The starting design is a helical minibinder of 93 residues that rests against strands and loops of its target, a PRC-barrel domain-containing protein. Every structure and every verdict on binding here comes from prediction, not measurement.

Target sequence: MIQSADVREWRTHDVVDAGGRKIGTLEAVYVDTSTDEPAMATVQVGLPTRRHLVFVPLNGAVVGPGYVQVDYDRSLVKKCPAIGTDDVLPVESEAAVFAHYGLPYQPGANGERQLARR

Starting design: SRKLEKLFRKVIREVIKEVRKEFPGITEKQVKQAEREFLELLKEIWPPEMMAFNLKLQPGKTPEQVLEKIFKMPRFRDWLAEKIREYFRKLLQ

Structure prediction before any mutation:
């Protein structure tokens, strides 16, 4: 139940901050490759003519009816280094995301990524 | 579980009490029926797998703590209030 169908349901969910303000629309859930546990989500933000994706950590998040509430302020999330509309994340961009949130970044040897889309 | 149902009933009663002020024609019998119907709704949208996923996002929290956090959120309470308003409007048509 928390696989491809769950990701499709998540794409229709609003992502909101702790105060209930809308950040954007849930795009995908990423897991930590070392634990296989949910770690971050991508959120589609911006105006209809110039939308982009940002990451938000899922630590402390809750899923309710039609929304995911994250434990990070809208302003902080919107300042995350933007990624394109592609789902591919370069290693340098991954490191910048973790730095933005003050999280330890520990990729594997040979550039193995810490995040994987599920 | 019985603890989770108690929390569901509590939030439903709290929100009905607030919304009921807008609908003076709603009887106590109709309030009790609404409580039963919204309990079933909340159990349907929070099946065990949805709770399990929420627990992964809230390490170290009990299911009760997760629900208490959700039920305090204005977005949840506003959503529930609007569902209850729709229900009461239909009863008074």
């Amino acid at each position: 139940m928390i696989q491809s169908a769950d990701v499709r349901e998540w794409r229709t969910h609003d992502v909101v901050d702790a105060g209930g303000r809308k950040i954007g629309t849930l795009e995908a859930v990423y897991v930590d490759t070392s634990t296989d546990e949910p770690a971050m989500a991508t959120v589609q933000v911006g105006l209809p003519t110039r939308r982009h994706l940002v990451f938000v950590p899922l630590n402390g998040a809750v899923v309710g009816p039609g929304y995911v509430q994250v434990d990070y302020d809208r302003s902080l999330v919107k300042k995350c280094p933007a990624i394109g509309t592609d789902d591919v994340l370069p290693v340098e961009s991954e490191a910048a995301v973790f730095a933005h949130y003050g999280l330890p970044y520990q990729p594997g040897a040979n550039g193995e990524r810490q995040l994987a889309r599920r | 579980s019985r603890k989770l149902e108690k929390l569901f009933r509590k939030v439903i009663r709290e929100v009905i009490k607030e919304v009921r002020k807008e609908f003076p024609g709603i009887t106590e019998k109709q309030v009790k029926q609404a409580e039963r119907e919204f309990l079933e709704l909340l159990k349907e949208i929070w099946p065990p797998e949805m709770m399990a996923f929420n627990l992964k996002l809230q390490p170290g929290k009990t299911p009760e703590q997760v629900l208490e956090k959700i039920f305090k959120m204005p977005r949840f309470r506003d959503w529930l209030a609007e569902k209850i308003r729709e229900y009461f409007r239909k009863l008074l048509q």

The binder's third helix sets F53 and L57 into a largely nonpolar patch formed by target W10, P38, A61 and V63. Binder N54, L57, Q58 and K69 hydrogen-bond to the target backbone between G60 and V63, while binder W46, F76 and W79 gather around target P65. Mutations are always in the binder, and the residues they touch are the target's.

Round 1 changes E to D at position 49 and Q to D at position 58. E49 grazes target M1 and I2, while Q58, in a loop, hydrogen-bonds to the backbone of G60 and A61. The result is predicted to be a far poorer binder than the start, with no reliable placement on the target. Aspartate cannot donate glutamine's side-chain hydrogen bonds, a plausible cause, though either mutation could contribute.

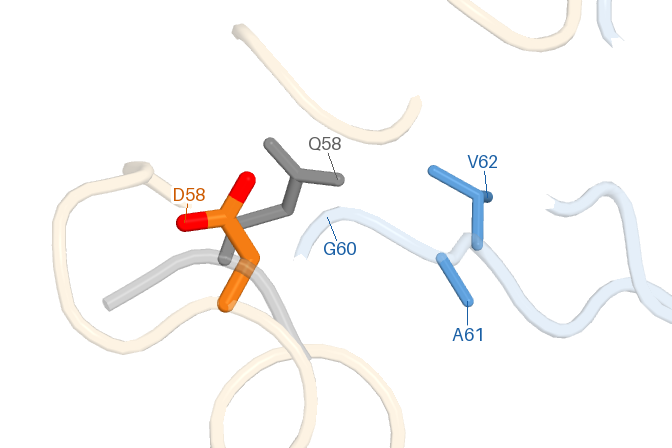
Q to D at position 58, with the old side chain gray, the new one orange, and target G60, A61 and V62 blue. Dashes in these pictures mark polar contacts in a single prediction; the text counts only contacts that most of the models share.

Round 2 pairs K to V at position 56 with I to M at position 70. K56 brushes target E37 and P38, and I70, on helix 4, rests on V62. This variant is expected to bind much worse, and its position is uncertain. Flexible methionine may fit V62 less snugly, but the pair leaves the cause open.

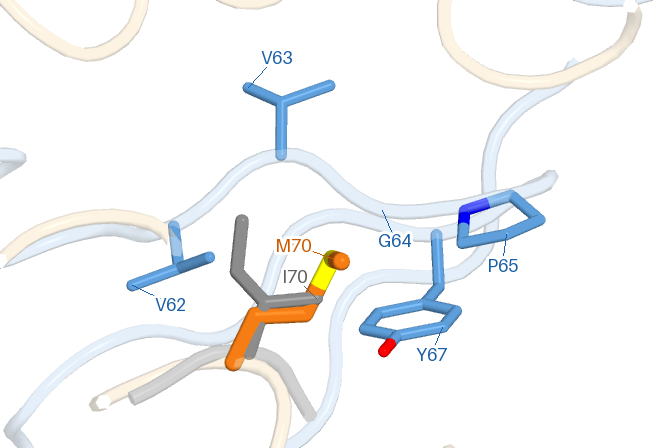
I to M at position 70, near target V62, V63 and P65.

Round 3 makes W to R at position 46 and F to I at position 53. W46 lies against target G64 and P65, and F53 against I2, W10, P38 and V63. With both in place, the binder is predicted to hold far more loosely. No dependable complex emerges, perhaps because too much nonpolar surface goes at once.

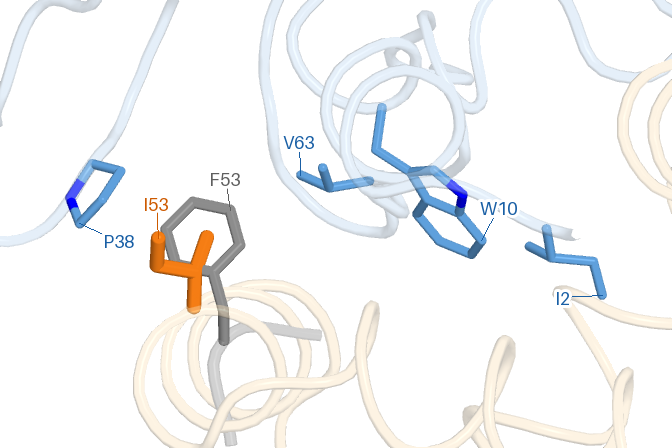
F to I at position 53, among target I2, W10, P38 and V63.

Round 4 changes N to Q at position 54, on helix 3, where asparagine touches target V63 and hydrogen-bonds to its backbone. This is predicted to be a better binder, and it becomes the working design. Glutamine keeps both interactions, and binder M50 and K56 gain contacts with target W10 and P38, respectively. The extra methylene may let the helix settle more comfortably.

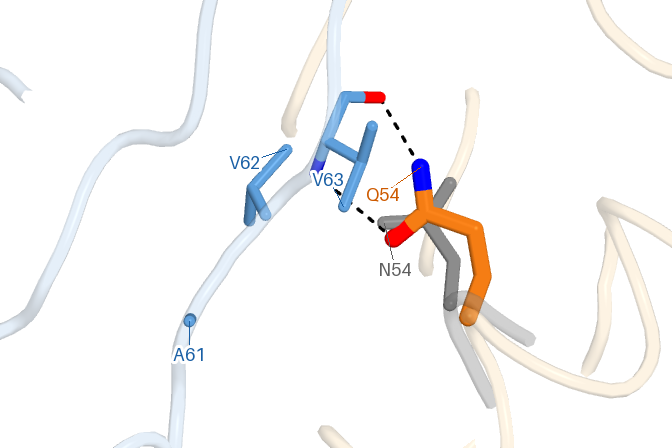
N to Q at position 54, beside target A61, V62 and V63.

Round 5 combines L to D at position 57 with K to Y at position 69. L57 sits against target P38 and A61, and K69 against V62. The variant is predicted to bind far worse and finds no convincing placement. Burying a carboxylate in a nonpolar patch is a likely cost, although the tyrosine may share the blame.

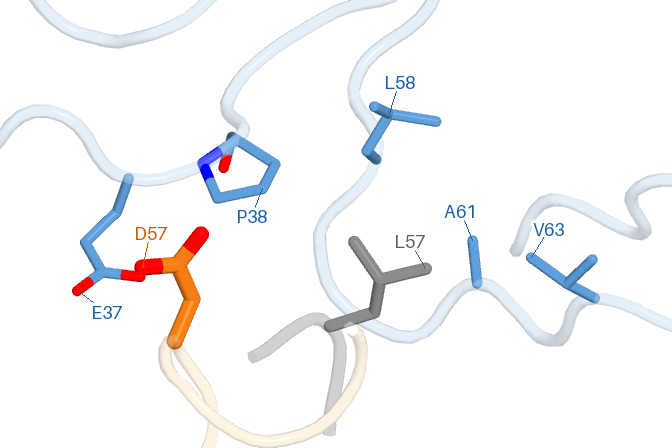
L to D at position 57, laid onto the earlier design's pose near target P38, L58 and A61.

Round 6 brings Q to V at position 54 and R to Y at position 75. Q54 bonds to the target backbone at V63, and R75, on helix 5, touches Y67. Predicted binding stays about as before, so the working design stands. Valine loses the hydrogen bond but touches V62 and V63, while tyrosine bonds to D14 and meets V16, G20 and Y67. Gains and losses may cancel.

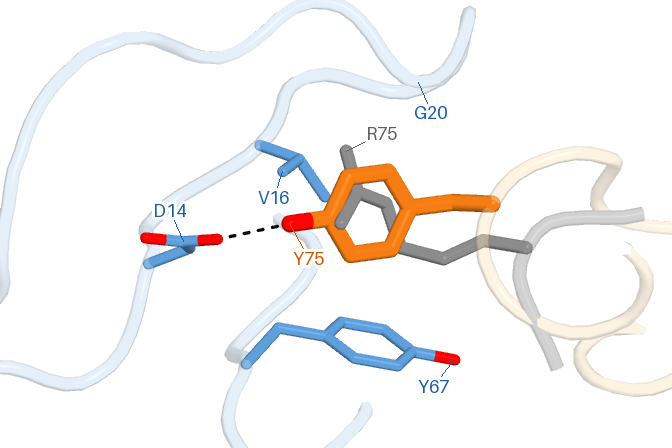
R to Y at position 75, with target D14, V16, G20 and Y67.

Round 7 changes R to V at position 75 alone, replacing the arginine that leans on target Y67. It is computed to be on par with the working design and is not kept. Valine still reaches Y67, which suggests that a positive charge is dispensable here.

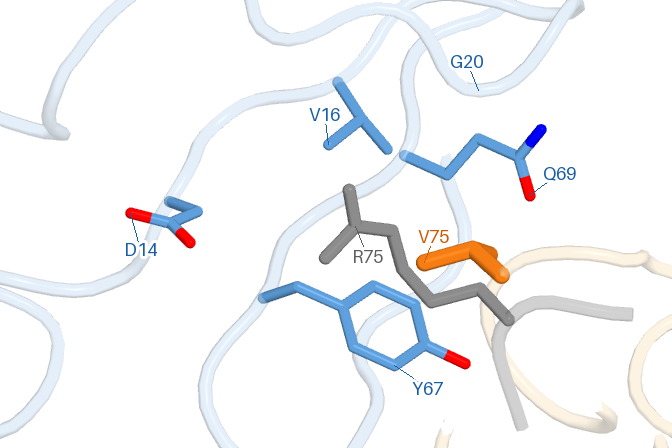
R to V at position 75, near target D14, V16 and Y67.

Round 8 makes E to H at position 49 and F to Y at position 76. E49 touches target S4 and A5, and F76 rests on P65. The variant is predicted to bind much worse. Histidine makes no lasting contact, while tyrosine keeps P65 and adds hydrogen bonds to the backbone of G64 and Y67. Those bonds may not repay the cost of stripping water from the hydroxyl, or the loss at position 49 may dominate.

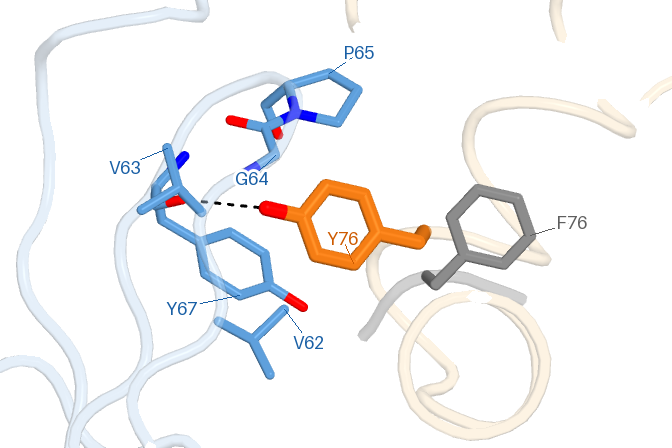
F to Y at position 76, beside target G64, P65 and Y67.

Round 9 changes F to W at position 53 and K to N at position 56. F53 contacts target W10, P38 and V63, and K56 contacts E37 and P38. The binder is then expected to hold far more loosely. Tryptophan retains only P38 and asparagine loses steady contact, so the larger ring may not fit, and the shorter neighbour may not reach.

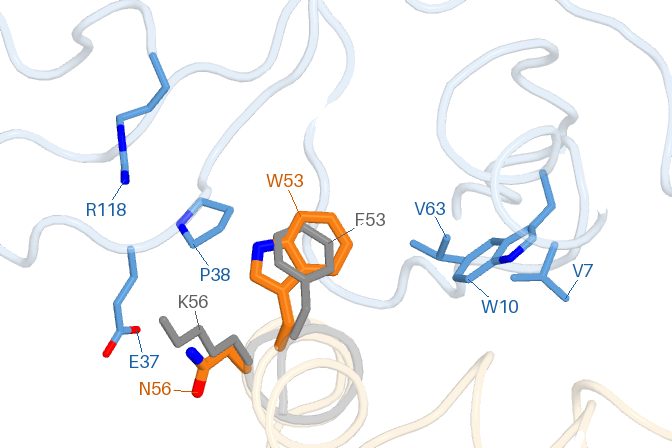
F to W at position 53 and K to N at position 56, with target W10, E37, P38 and V63.

Round 10 pairs E to L at position 44 with L to F at position 57. E44, on helix 2, has no regular partner, and L57 touches target P38 and A61. The prediction is a poorer binder. The new leucine stays off the interface, while phenylalanine adds target W10 and L58 and binder M50 loses W10. The contacts do not clearly explain the decline.

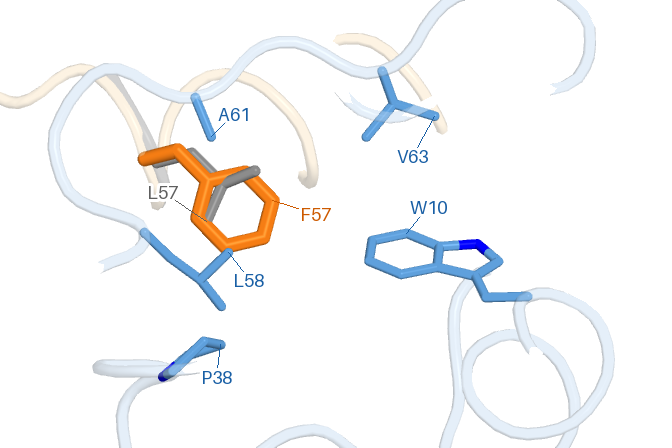
L to F at position 57, among target W10, P38, L58 and A61.

Round 11 introduces L to E at position 41 and F to N at position 53. L41 touches target M1, and F53 covers W10, P38 and V63. The variant is expected to bind less well. Glutamate loses M1 and asparagine keeps only W10, consistent with polar side chains serving these nonpolar contacts poorly.

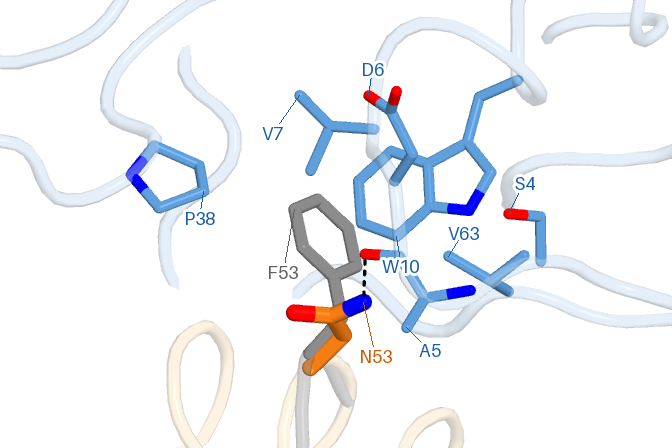
F to N at position 53, near target V7, W10, P38 and V63.

Round 12 makes W to F at position 46 and F to L at position 53. W46 lies on target P65, and F53 again on W10, P38 and V63. With both adopted, the binder is predicted to hold more tightly, and this becomes the working design. F46 only skims Q3 and V63, L53 meets A5, W10 and P38, and the backbone of binder I45 bonds to target Q3. Smaller nonpolar residues may seat more easily, though neither earns the credit alone.

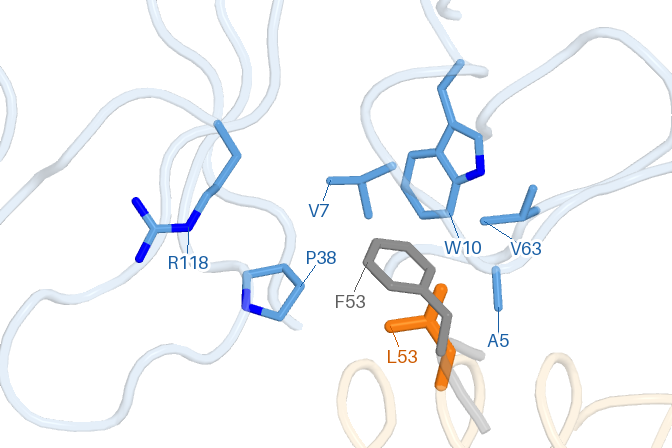
F to L at position 53, with target A5, V7, W10 and P38.

Round 13 changes L to K at position 57, where leucine touches target A61 and shares a backbone hydrogen bond with G60. The result is modelled as a far poorer binder, with no trustworthy placement. As a lone mutation, it is the clearest sign that this site disfavors charge.

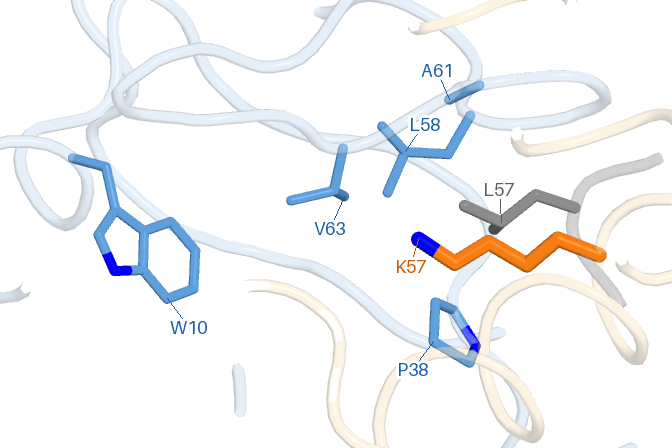
L to K at position 57, near target W10, P38 and A61.

Round 14 makes L to F at position 57 by itself, replacing the same leucine beside target A61. The variant is expected to bind about equally and is set aside. The ring keeps A61 and adds W10, P38, L58 and V63, but binder I45 loses its bond to target Q3. Extra contact in one place may be paid for elsewhere.

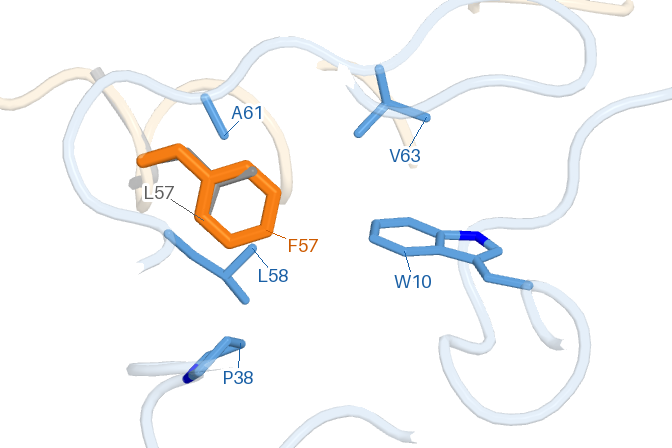
L to F at position 57, with target W10, P38, L58, A61 and V63.

Round 15 combines M to Y at position 50 with M to K at position 73. M50 touches target Q3 and S4, and M73, in a loop, touches Y67 and Q69. Predicted binding becomes far looser, and the complex cannot be placed with confidence. Either bulk at 50 or charge at 73 could be responsible.

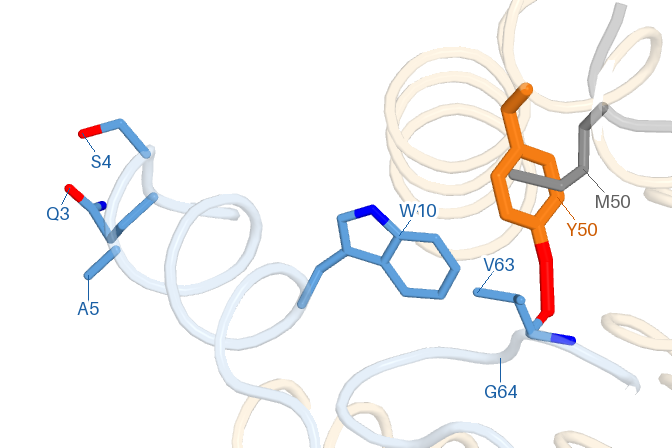
M to Y at position 50, near target Q3, S4 and W10.

Round 16 changes K to L at position 56 and M to F at position 73. K56 lies against target E37, and M73 against Y67 and Q69. This is predicted to be a better binder, and both mutations enter the working design. Leucine keeps E37, while phenylalanine extends methionine's contacts to V16 and G20. The ring plausibly covers the strand surface better, but binder L53 and L57 also gain contacts, so the credit may be shared.

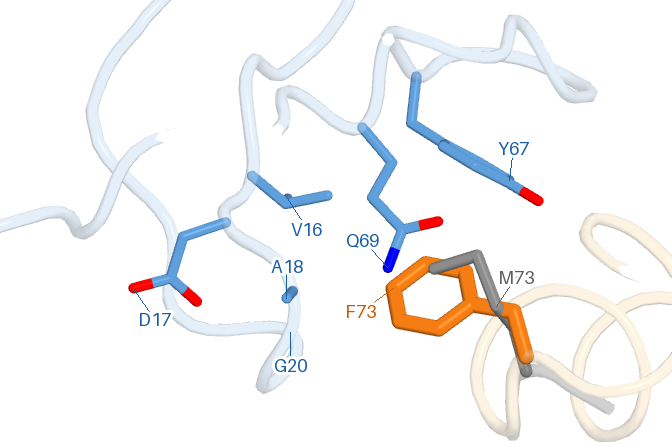
M to F at position 73, with target V16, G20, Y67 and Q69.

Round 17 brings L to Y at position 57 and F to V at position 76. L57 contacts target W10, P38 and A61, and F76 contacts P65. The variant is computed to bind much worse and has no well-defined placement. A buried hydroxyl, the loss of a ring against proline, or both could explain it.

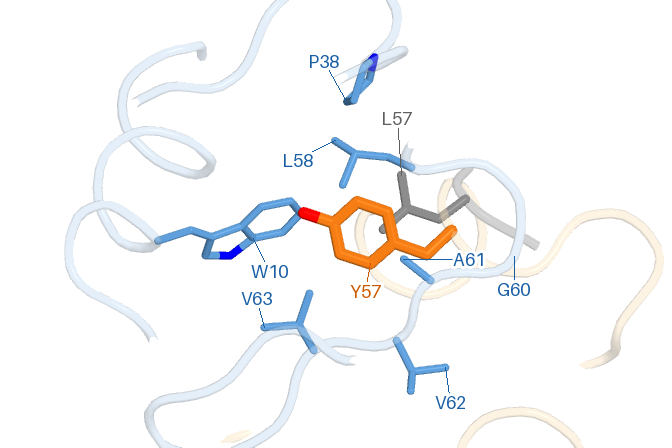
L to Y at position 57, laid onto the earlier design's pose beside target W10, P38 and A61.

Round 18 makes F to L at position 73 and W to V at position 79. F73 spans target V16, G20, Y67 and Q69, and W79 rests on P65. The binder is then expected to hold far more loosely. No reliable arrangement appears, possibly because the smaller side chains leave both surfaces poorly covered.

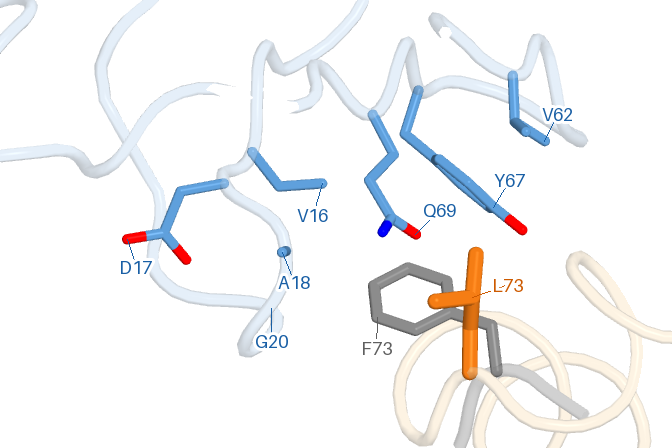
F to L at position 73, near target V16, G20, Y67 and Q69.

Round 19 pairs Q to W at position 54 with L to R at position 56. Q54 bonds to the backbone of target V63, and L56 touches E37. This is predicted to be a poorer binder than the working design. Arginine forms a salt bridge with E37, but tryptophan loses the hydrogen bond, and binder L53 and L57 shed contacts. The added bulk may nudge helix 3 out of its seat.

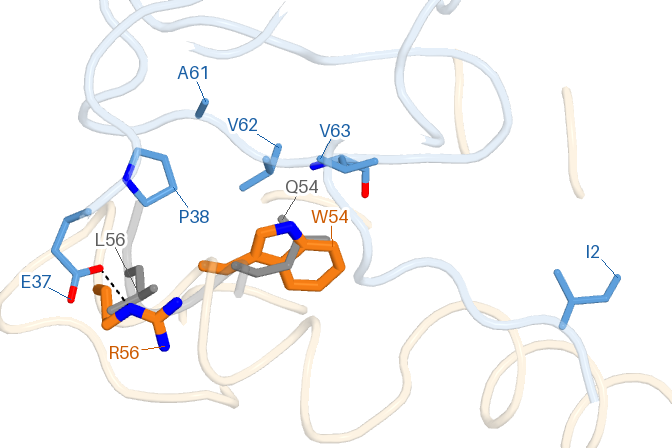
Q to W at position 54 and L to R at position 56, with target E37, P38 and V63.

The best design overall comes from round 16 and is predicted to bind far better than the start. It carries W to F at position 46, F to L at 53, N to Q at 54, K to L at 56 and M to F at 73.

Final design: SRKLEKLFRKVIREVIKEVRKEFPGITEKQVKQAEREFLELLKEIFPPEMMALQLLLQPGKTPEQVLEKIFKFPRFRDWLAEKIREYFRKLLQ

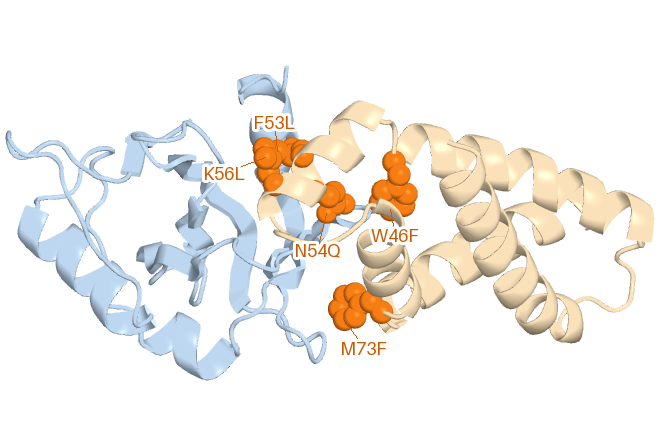
The whole final complex, with the target pale blue, the binder pale orange and the side chains that differ from the start as orange spheres.

Against this target, the predictions favor moderately sized nonpolar residues at binder positions 53 and 57, facing the patch around target W10, with leucine serving at both. They favor glutamines at binder 54 and 58 to bond with the target backbone at G60, A61 and V63. They also favor aromatic rings at binder 73, over target V16 and Y67, and at 76 and 79, against target P65, although the evidence for these and for positions 53 and 58 comes from paired mutations. Binder position 75 is tolerant, and 56 does not appear to need a salt bridge. The predictions argue most clearly against charge at 57, and more tentatively against tryptophan at 53 or 54, a polar residue at 53, aspartate at 58 and shrinking the rings at 73, 76 and 79.